Designing a nanobody against an AGAP004197-PA-like protein

The target is an AGAP004197-PA-like protein from a protostome animal, and the sequence used may be just one domain of it.

Target sequence: MLHRKADIALIGLAVMGQNLILNMDSKGFVVCAYNRTVDKVTHFLENEAKGTNIIGASSLQDMVNKLKKPRKIMMLVKGKRNVGQHVRAGSIGP

Starting binder, a 113-residue nanobody: EVQLVESGGGVVQPGGSLRLSCVASRILDDLDIMAWYRQTPGNQRDWLATIIFGIVPLYADSVKGRFTVSRDNAKNTVYLQMNSLRPEDTALYYCRDWLGDYWGQGTLVTVSS

Modelled complex:
Amino acid sequence: MLHRKADIALIGLAVMGQNLILNMDSKGFVVCAYNRTVDKVTHFLENEAKGTNIIGASSLQDMVNKLKKPRKIMMLVKGKRNVGQHVRAGSIGP
Amino acid sequence: EVQLVESGGGVVQPGGSLRLSCVASRILDDLDIMAWYRQTPGNQRDWLATIIFGIVPLYADSVKGRFTVSRDNAKNTVYLQMNSLRPEDTALYYCRDWLGDYWGQGTLVTVSS
């Protein structure tokens, strides 16, 4: 199942998040997918991401454990603090 | 815009403990990532700890086992509990809102006999 630790985790599996993860996979990155609604991760891996090297996280701790250091994430989520889609990428602990 | 206010710094003897607080001007939720850094004069800020969504902590090797980051949602506050303090922990300590890239003004910790 796991081949190696992920280069980056992407949080948020709406259409833009899925497309970005698939694009990163096609370029050779190992991407870990996480979503607050974990069933969306399972569905994504069984459908849109079938046959890819994308790995899923079952929890936030699982996501952290699957990241190589320095741990990088990208968030593509609708934030409670604003009306638009919230996007940021970067290291959460070098 | 978010404002972050650190407090709890002071002078303590080696081996002592301090708890730093960071109060945010907005309500922190389950999508906030908050971090602690410290800085000595002439150096860049060093990452110490991150708390992801108020739940999962990460630590720099230099402080793991001695420092604990946590969040109290009722008080809208992030804490850094610092135990077994050493003279090399002397620094200005900063709270950071990772998502918005906001920083507090810092709180000074001095570990000296």

The target site combines strand residues, including I11, M75, V77 and R88 through G93, with helical L60, Q61 and V64 and loop residues such as R36. Numbering is sequential along each chain, without an antibody scheme, and mutations always refer to the binder. All structures and binding effects here are computed estimates that experiments would have to confirm. Each design is built from and compared with the current lead, initially the starting binder.

What do I52R and L99A do? In CDR2, I52 packs against target L60 and I92, while L99 in CDR3 meets target H86 and R88.

Prediction: The pair is expected to hurt greatly, and no reliable pose emerges. Placing a charge among nonpolar side chains could be costly, as could shortening the leucine.

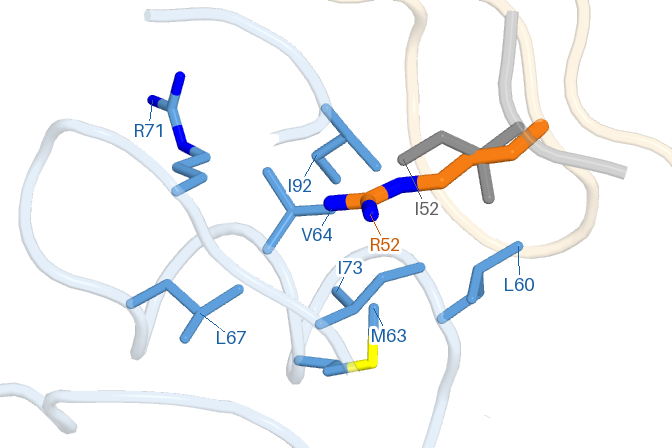
I52R laid onto the lead's pose near target L60 and I92, with the old side chain gray, the new one orange and target residues blue. These views use one predicted model apiece and draw its polar contacts as dashes; the discussion ignores those that don't recur across predictions.

How do R26I and R96D fare? Both arginines sit near like charges, R26 in CDR1 against target R81 and R96 in CDR3 near target R88.

Prediction: This design scores far below the lead, with its placement uncertain. Removing repulsion sounds attractive, and the contacts do not explain the result.

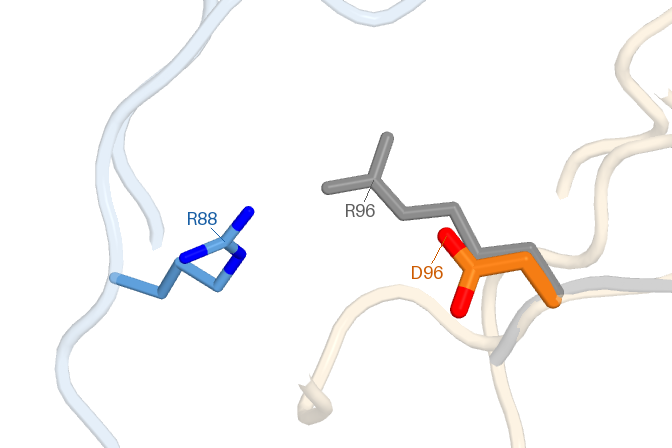
R96D laid onto the lead's pose beside target R88.

What about L31W with F53I? L31 in CDR1 touches target M75 and V77, and F53 in CDR2 covers target I11, L60 and M75.

Prediction: Binding is predicted to be impaired. W31 reaches target I11, Y34, R36 and M75, but I53 only grazes L60. Binder I55 gains helix contacts, while I52 loses its packing and D30 its salt bridge to target R36. The bulky tryptophan may displace its neighbors.

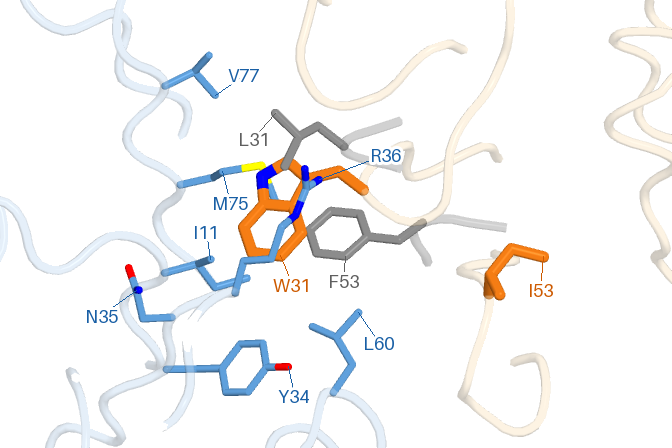
L31W and F53I with target I11, Y34, R36, L60 and M75.

What follows from I52F and W98Q? I52 rests on target L60 and I92. W98 in CDR3 spans target I73, R88, A89, G90 and I92, with backbone hydrogen bonds involving R88 and S91.

Prediction: Affinity is expected to fall sharply, and the model cannot settle on a pose. Glutamine probably cannot replace the broad indole ring, though F52 may also fit poorly.

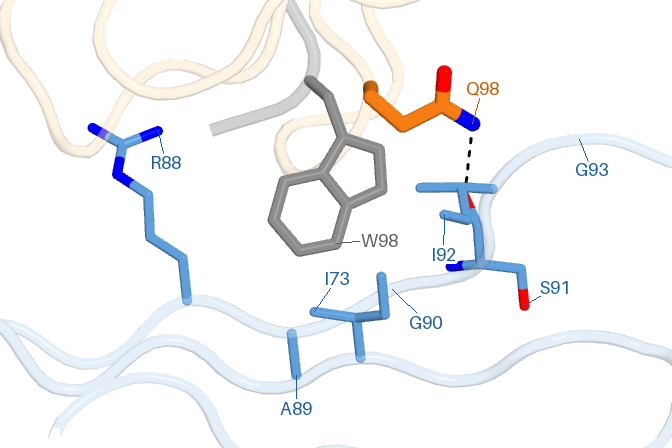
W98Q with target I73 and R88 through G93.

How do I33S and F53L compare? I33 in CDR1 contacts target I92, and F53 lies against target I11, L60 and M75.

Prediction: They are predicted to be strongly deleterious, leaving no dependable pose. A small polar serine may leave target I92 poorly covered, but neither mutation is tested alone.

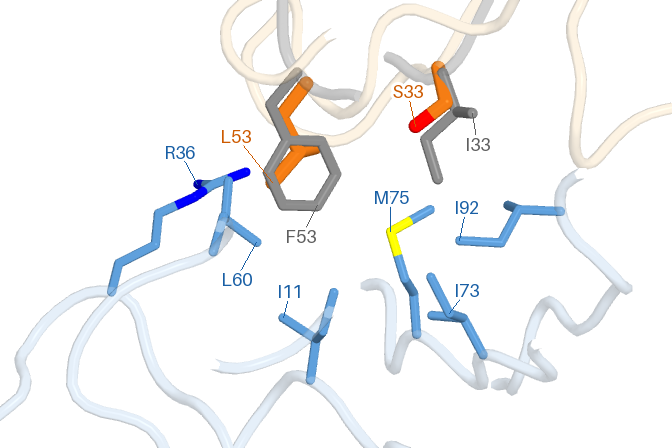
I33S and F53L with target I11, L60, M75 and I92.

What happens with L99I and G100Y in CDR3? L99 touches target H86 and R88, whereas G100 has no consistent partner.

Prediction: The pair is expected to enhance affinity, and both mutations enter the current lead. I99 packs against target M75 and V77, and Y100 hydrogen-bonds to the backbone of target K78. Binder W98 adds packing on S91, while L31 lets go of V77. A nonpolar resting place for isoleucine and a new polar anchor may both contribute.

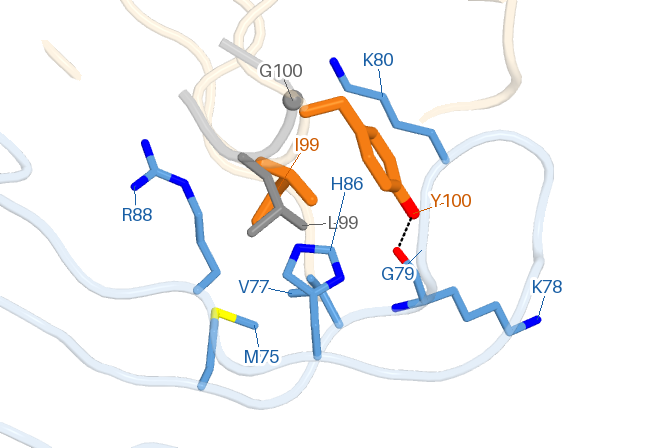
L99I and G100Y with target M75, V77, K78, H86 and R88.

What do F53V and L58D do in CDR2? F53 covers target I11, L60 and M75, and L58 meets target V64, R71 and I92.

Prediction: The design scores far below the current lead. D58 forms a salt bridge with target R71, but V53 hardly reaches L60, the pose shifts, and binder I52 and V56 lose contacts. The charge pair seems a poor exchange for nonpolar packing.

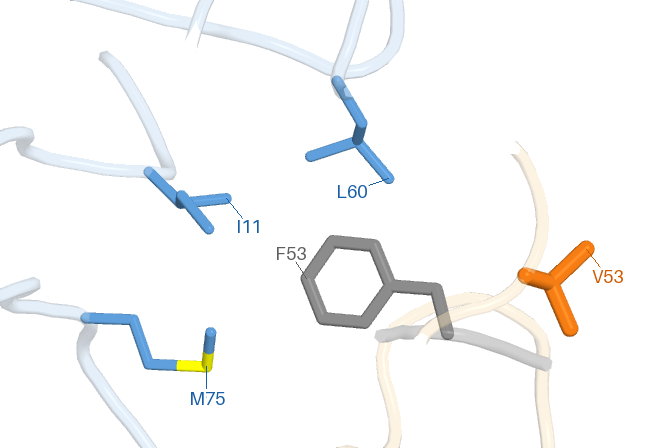
F53V with target I11, L60 and M75.

What about two tyrosines, I52Y and F53Y? In the current lead, I52 touches target I92, while F53 contacts target I11, L60 and M75.

Prediction: They are predicted to impair binding severely. Y52 takes over target I11 and L60, leaving Y53 only brushing L60. Binder I55 and V56 gain contacts with target Q61, but V56 loses L60. A large ring at 52 may force the loop into a less favorable arrangement.

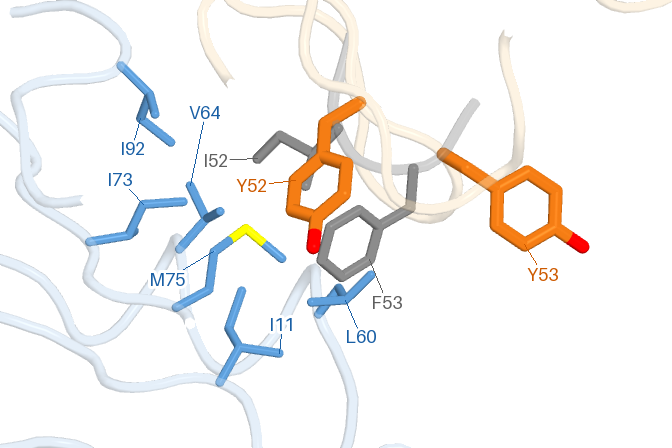
I52Y and F53Y with target I11, L60, M75 and I92.

How do F53G and Y100N fare? They replace the ring on target I11, L60 and M75 and the tyrosine bonded to target K78.

Prediction: Together they are expected to hurt badly. G53 scarcely meets L60, and N100 finds no lasting partner. Binder D29 and L31 gain contacts with target R36, while I52, V56 and W98 each lose one. Asparagine may be too short to reach K78.

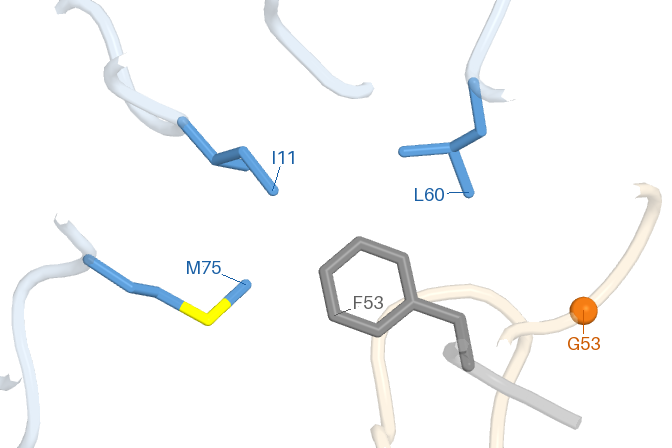
F53G with target I11, L60 and M75.

What comes of F53L with W98V? F53 sits on target I11, L60 and M75, and W98 lies along target I73 and R88 through I92.

Prediction: A large reduction in affinity is expected, with no trustworthy pose. Valine offers neither tryptophan's area nor its side-chain hydrogen-bond donor, a plausible cause that cannot be separated from F53L.

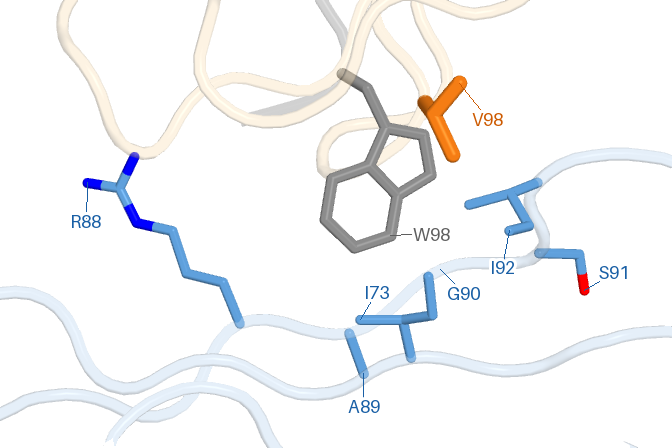
W98V with target I73 and R88 through I92.

What do D30W and Y100D do? D30 in CDR1 forms a salt bridge with target R36, and Y100 bonds to the backbone of target K78.

Prediction: This combination scores far below the current lead. W30 packs against R36 but cannot pair with its charge, and D100 makes no persistent contact. Giving up both polar links probably outweighs the added packing.

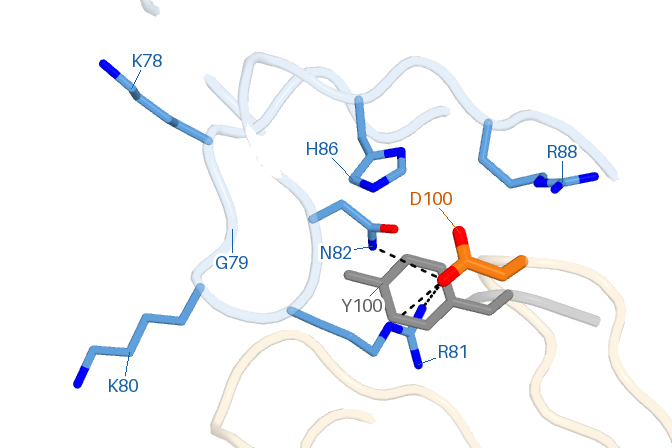
Y100D with target K78, K80 and R81.

How about T50L and I52V in CDR2? Both original residues pack against target I92, and T50 also hydrogen-bonds to its backbone.

Prediction: The pair is predicted to be highly deleterious, and the pose is unresolved. Leucine lacks threonine's hydroxyl and valine is shorter than isoleucine, so either could loosen the hold on I92.

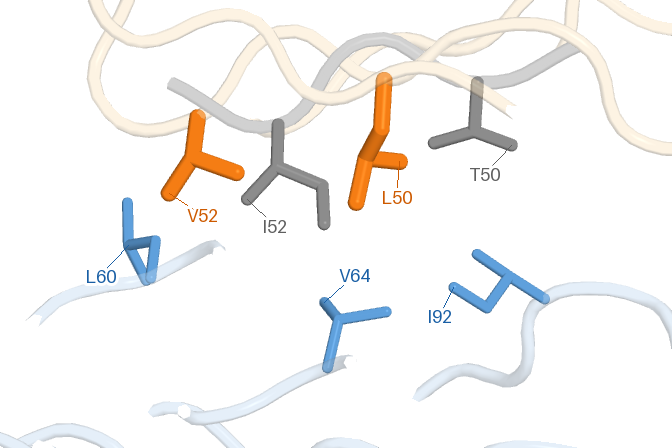
T50L and I52V with target L60, V64 and I92.

What happens with L58S and R96K? L58 contacts target V64, R71 and I92, and R96 lies near target R88.

Prediction: Binding is predicted to be much weaker. Neither new residue keeps a regular contact, although binder V56 gains target V64 and binder D101 forms a salt bridge with R88. As with aspartate, a polar side chain at 58 probably sacrifices useful packing.

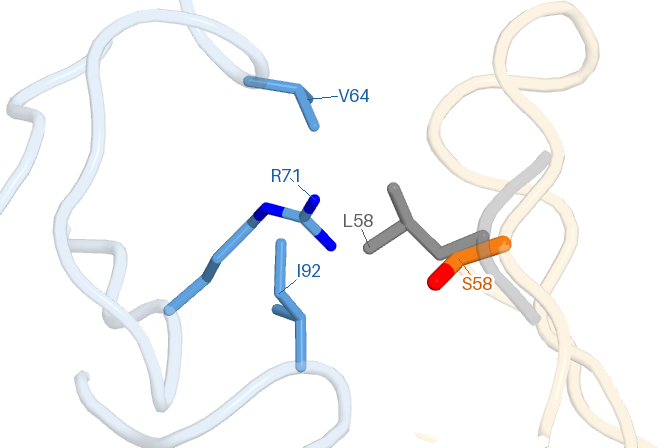
L58S with target V64, R71 and I92.

What about W98F and Y100G? W98 lines target I73 and R88 through I92, while Y100 reaches the backbone of target K78.

Prediction: These mutations are expected to reduce affinity greatly. F98 keeps much of the packing and the backbone bond to R88, but loses A89 and S91, including the S91 hydrogen bond. G100 has no stable contact. The two lost hydrogen bonds are a likely cause.

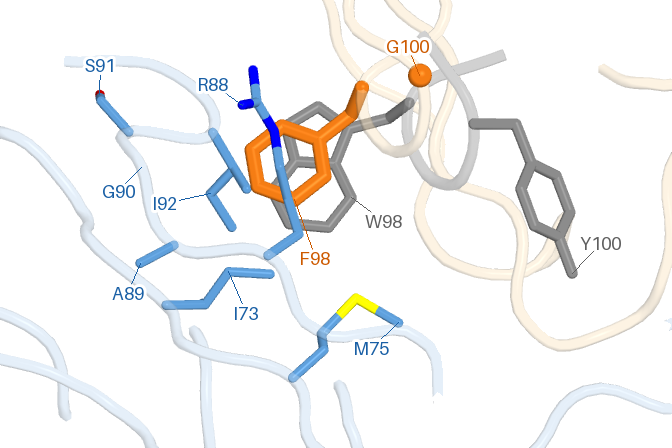
W98F and Y100G with target I73, R88, S91 and I92.

How does F53G fare alongside L58I? F53 covers target I11, L60 and M75, and L58 touches target V64, R71 and I92.

Prediction: The pair is expected to help, and both mutations join the current lead. I58 retains R71 and I92, while G53 only skims L60. In CDR1, D29 gains a salt bridge to target R36, D30 packs against R36, and L31 reaches I11. Removing the ring may make room for CDR1. The earlier setback with F53G therefore suggests a cost from Y100N, a benefit from L58I, or both.

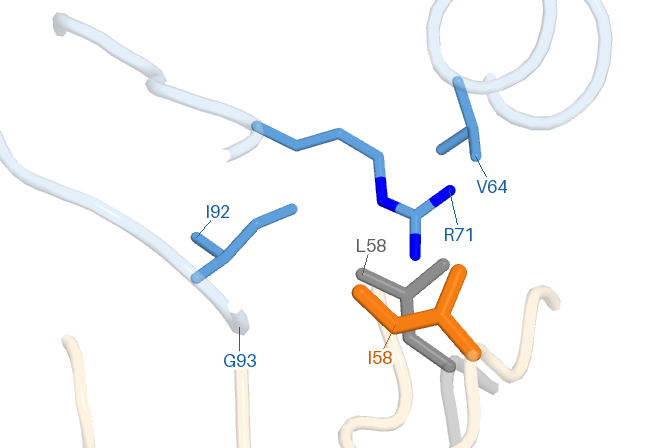
L58I with target V64, R71 and I92.

What do L31F and Y102Q do? L31 now rests on target I11 and R36, and Y102 in CDR3 lightly touches target K80.

Prediction: The design scores below the current lead. F31 adds target Y34 and L60, and Q102 has no lasting partner. Binder D29 loses its salt bridge, D30 its packing on R36, and W98 its packing on S91. Like tryptophan, phenylalanine at 31 may crowd the neighboring aspartates.

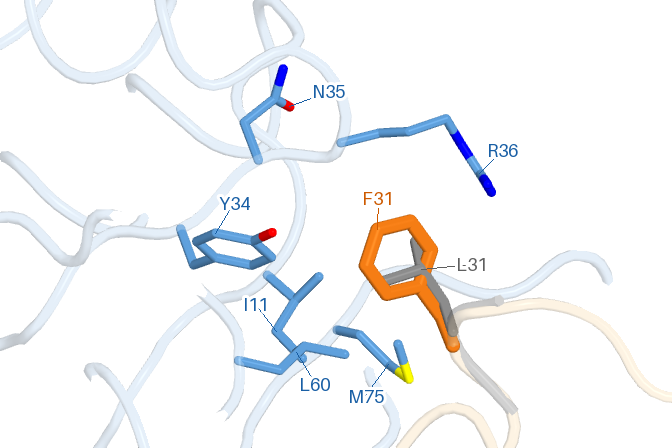
L31F with target I11, Y34, R36 and L60.

What follows from R96W and Y102H? R96 sits near the like charge of target R88, and Y102 grazes target K80.

Prediction: The pair is predicted to be about neutral, so the current lead stays. W96 just brushes R88 and S91, H102 makes no consistent contact, and binder W98 trades packing on S91 for M75. Both positions appear peripheral.

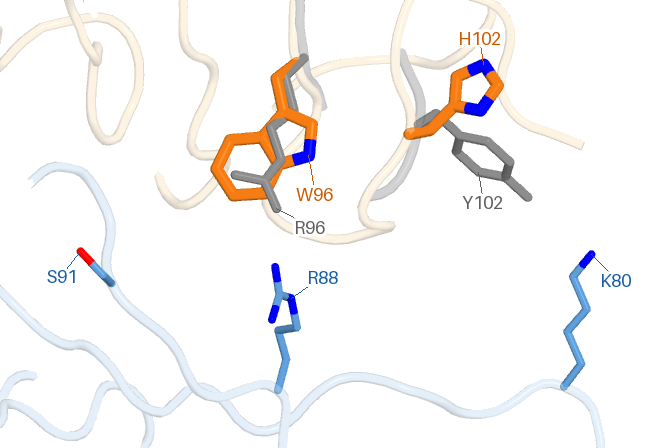
R96W and Y102H with target K80, R88 and S91.

The best design overall carries F53G, L58I, L99I and G100Y. It scores far above the starting binder, and its interface is modelled with confidence.

Final sequence: EVQLVESGGGVVQPGGSLRLSCVASRILDDLDIMAWYRQTPGNQRDWLATIIGGIVPIYADSVKGRFTVSRDNAKNTVYLQMNSLRPEDTALYYCRDWIYDYWGQGTLVTVSS

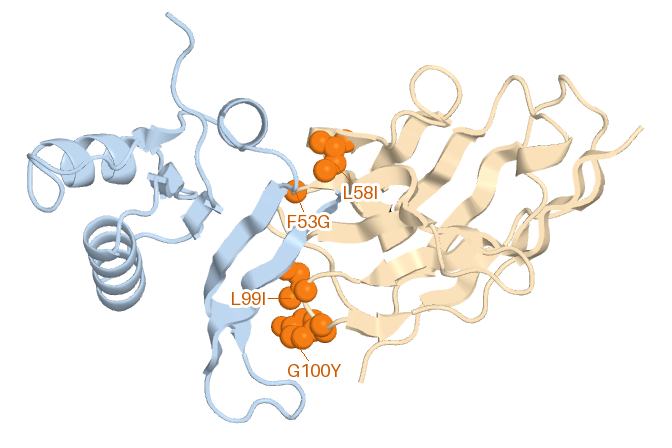
The final complex, with the target pale blue, the binder pale orange and side chains that differ from the start as orange spheres.

Because the mutations come in pairs, preferences at single positions remain inferences. The predictions favor tryptophan at binder position 98 along target R88 through I92, isoleucine at 99 on M75 and V77, and tyrosine at 100, where every replacement accompanies a large predicted loss. Around target I92, they favor nonpolar I33, I52 and I58, plus the hydroxyl-bearing T50. Binder V56 covers the helix, and framework W47 rests on target G93 and P94. Target R36 suits aspartates at binder positions 29 and 30, beside a modest leucine at 31, with glycine at 53 favored in the company of I58.

The predictions argue against aromatic bulk at 31 or 52, polar residues at 58 and smaller side chains at 98. They also give no support to removing the like charge at 96 for its own sake, or to buying a salt bridge at the expense of nonpolar packing.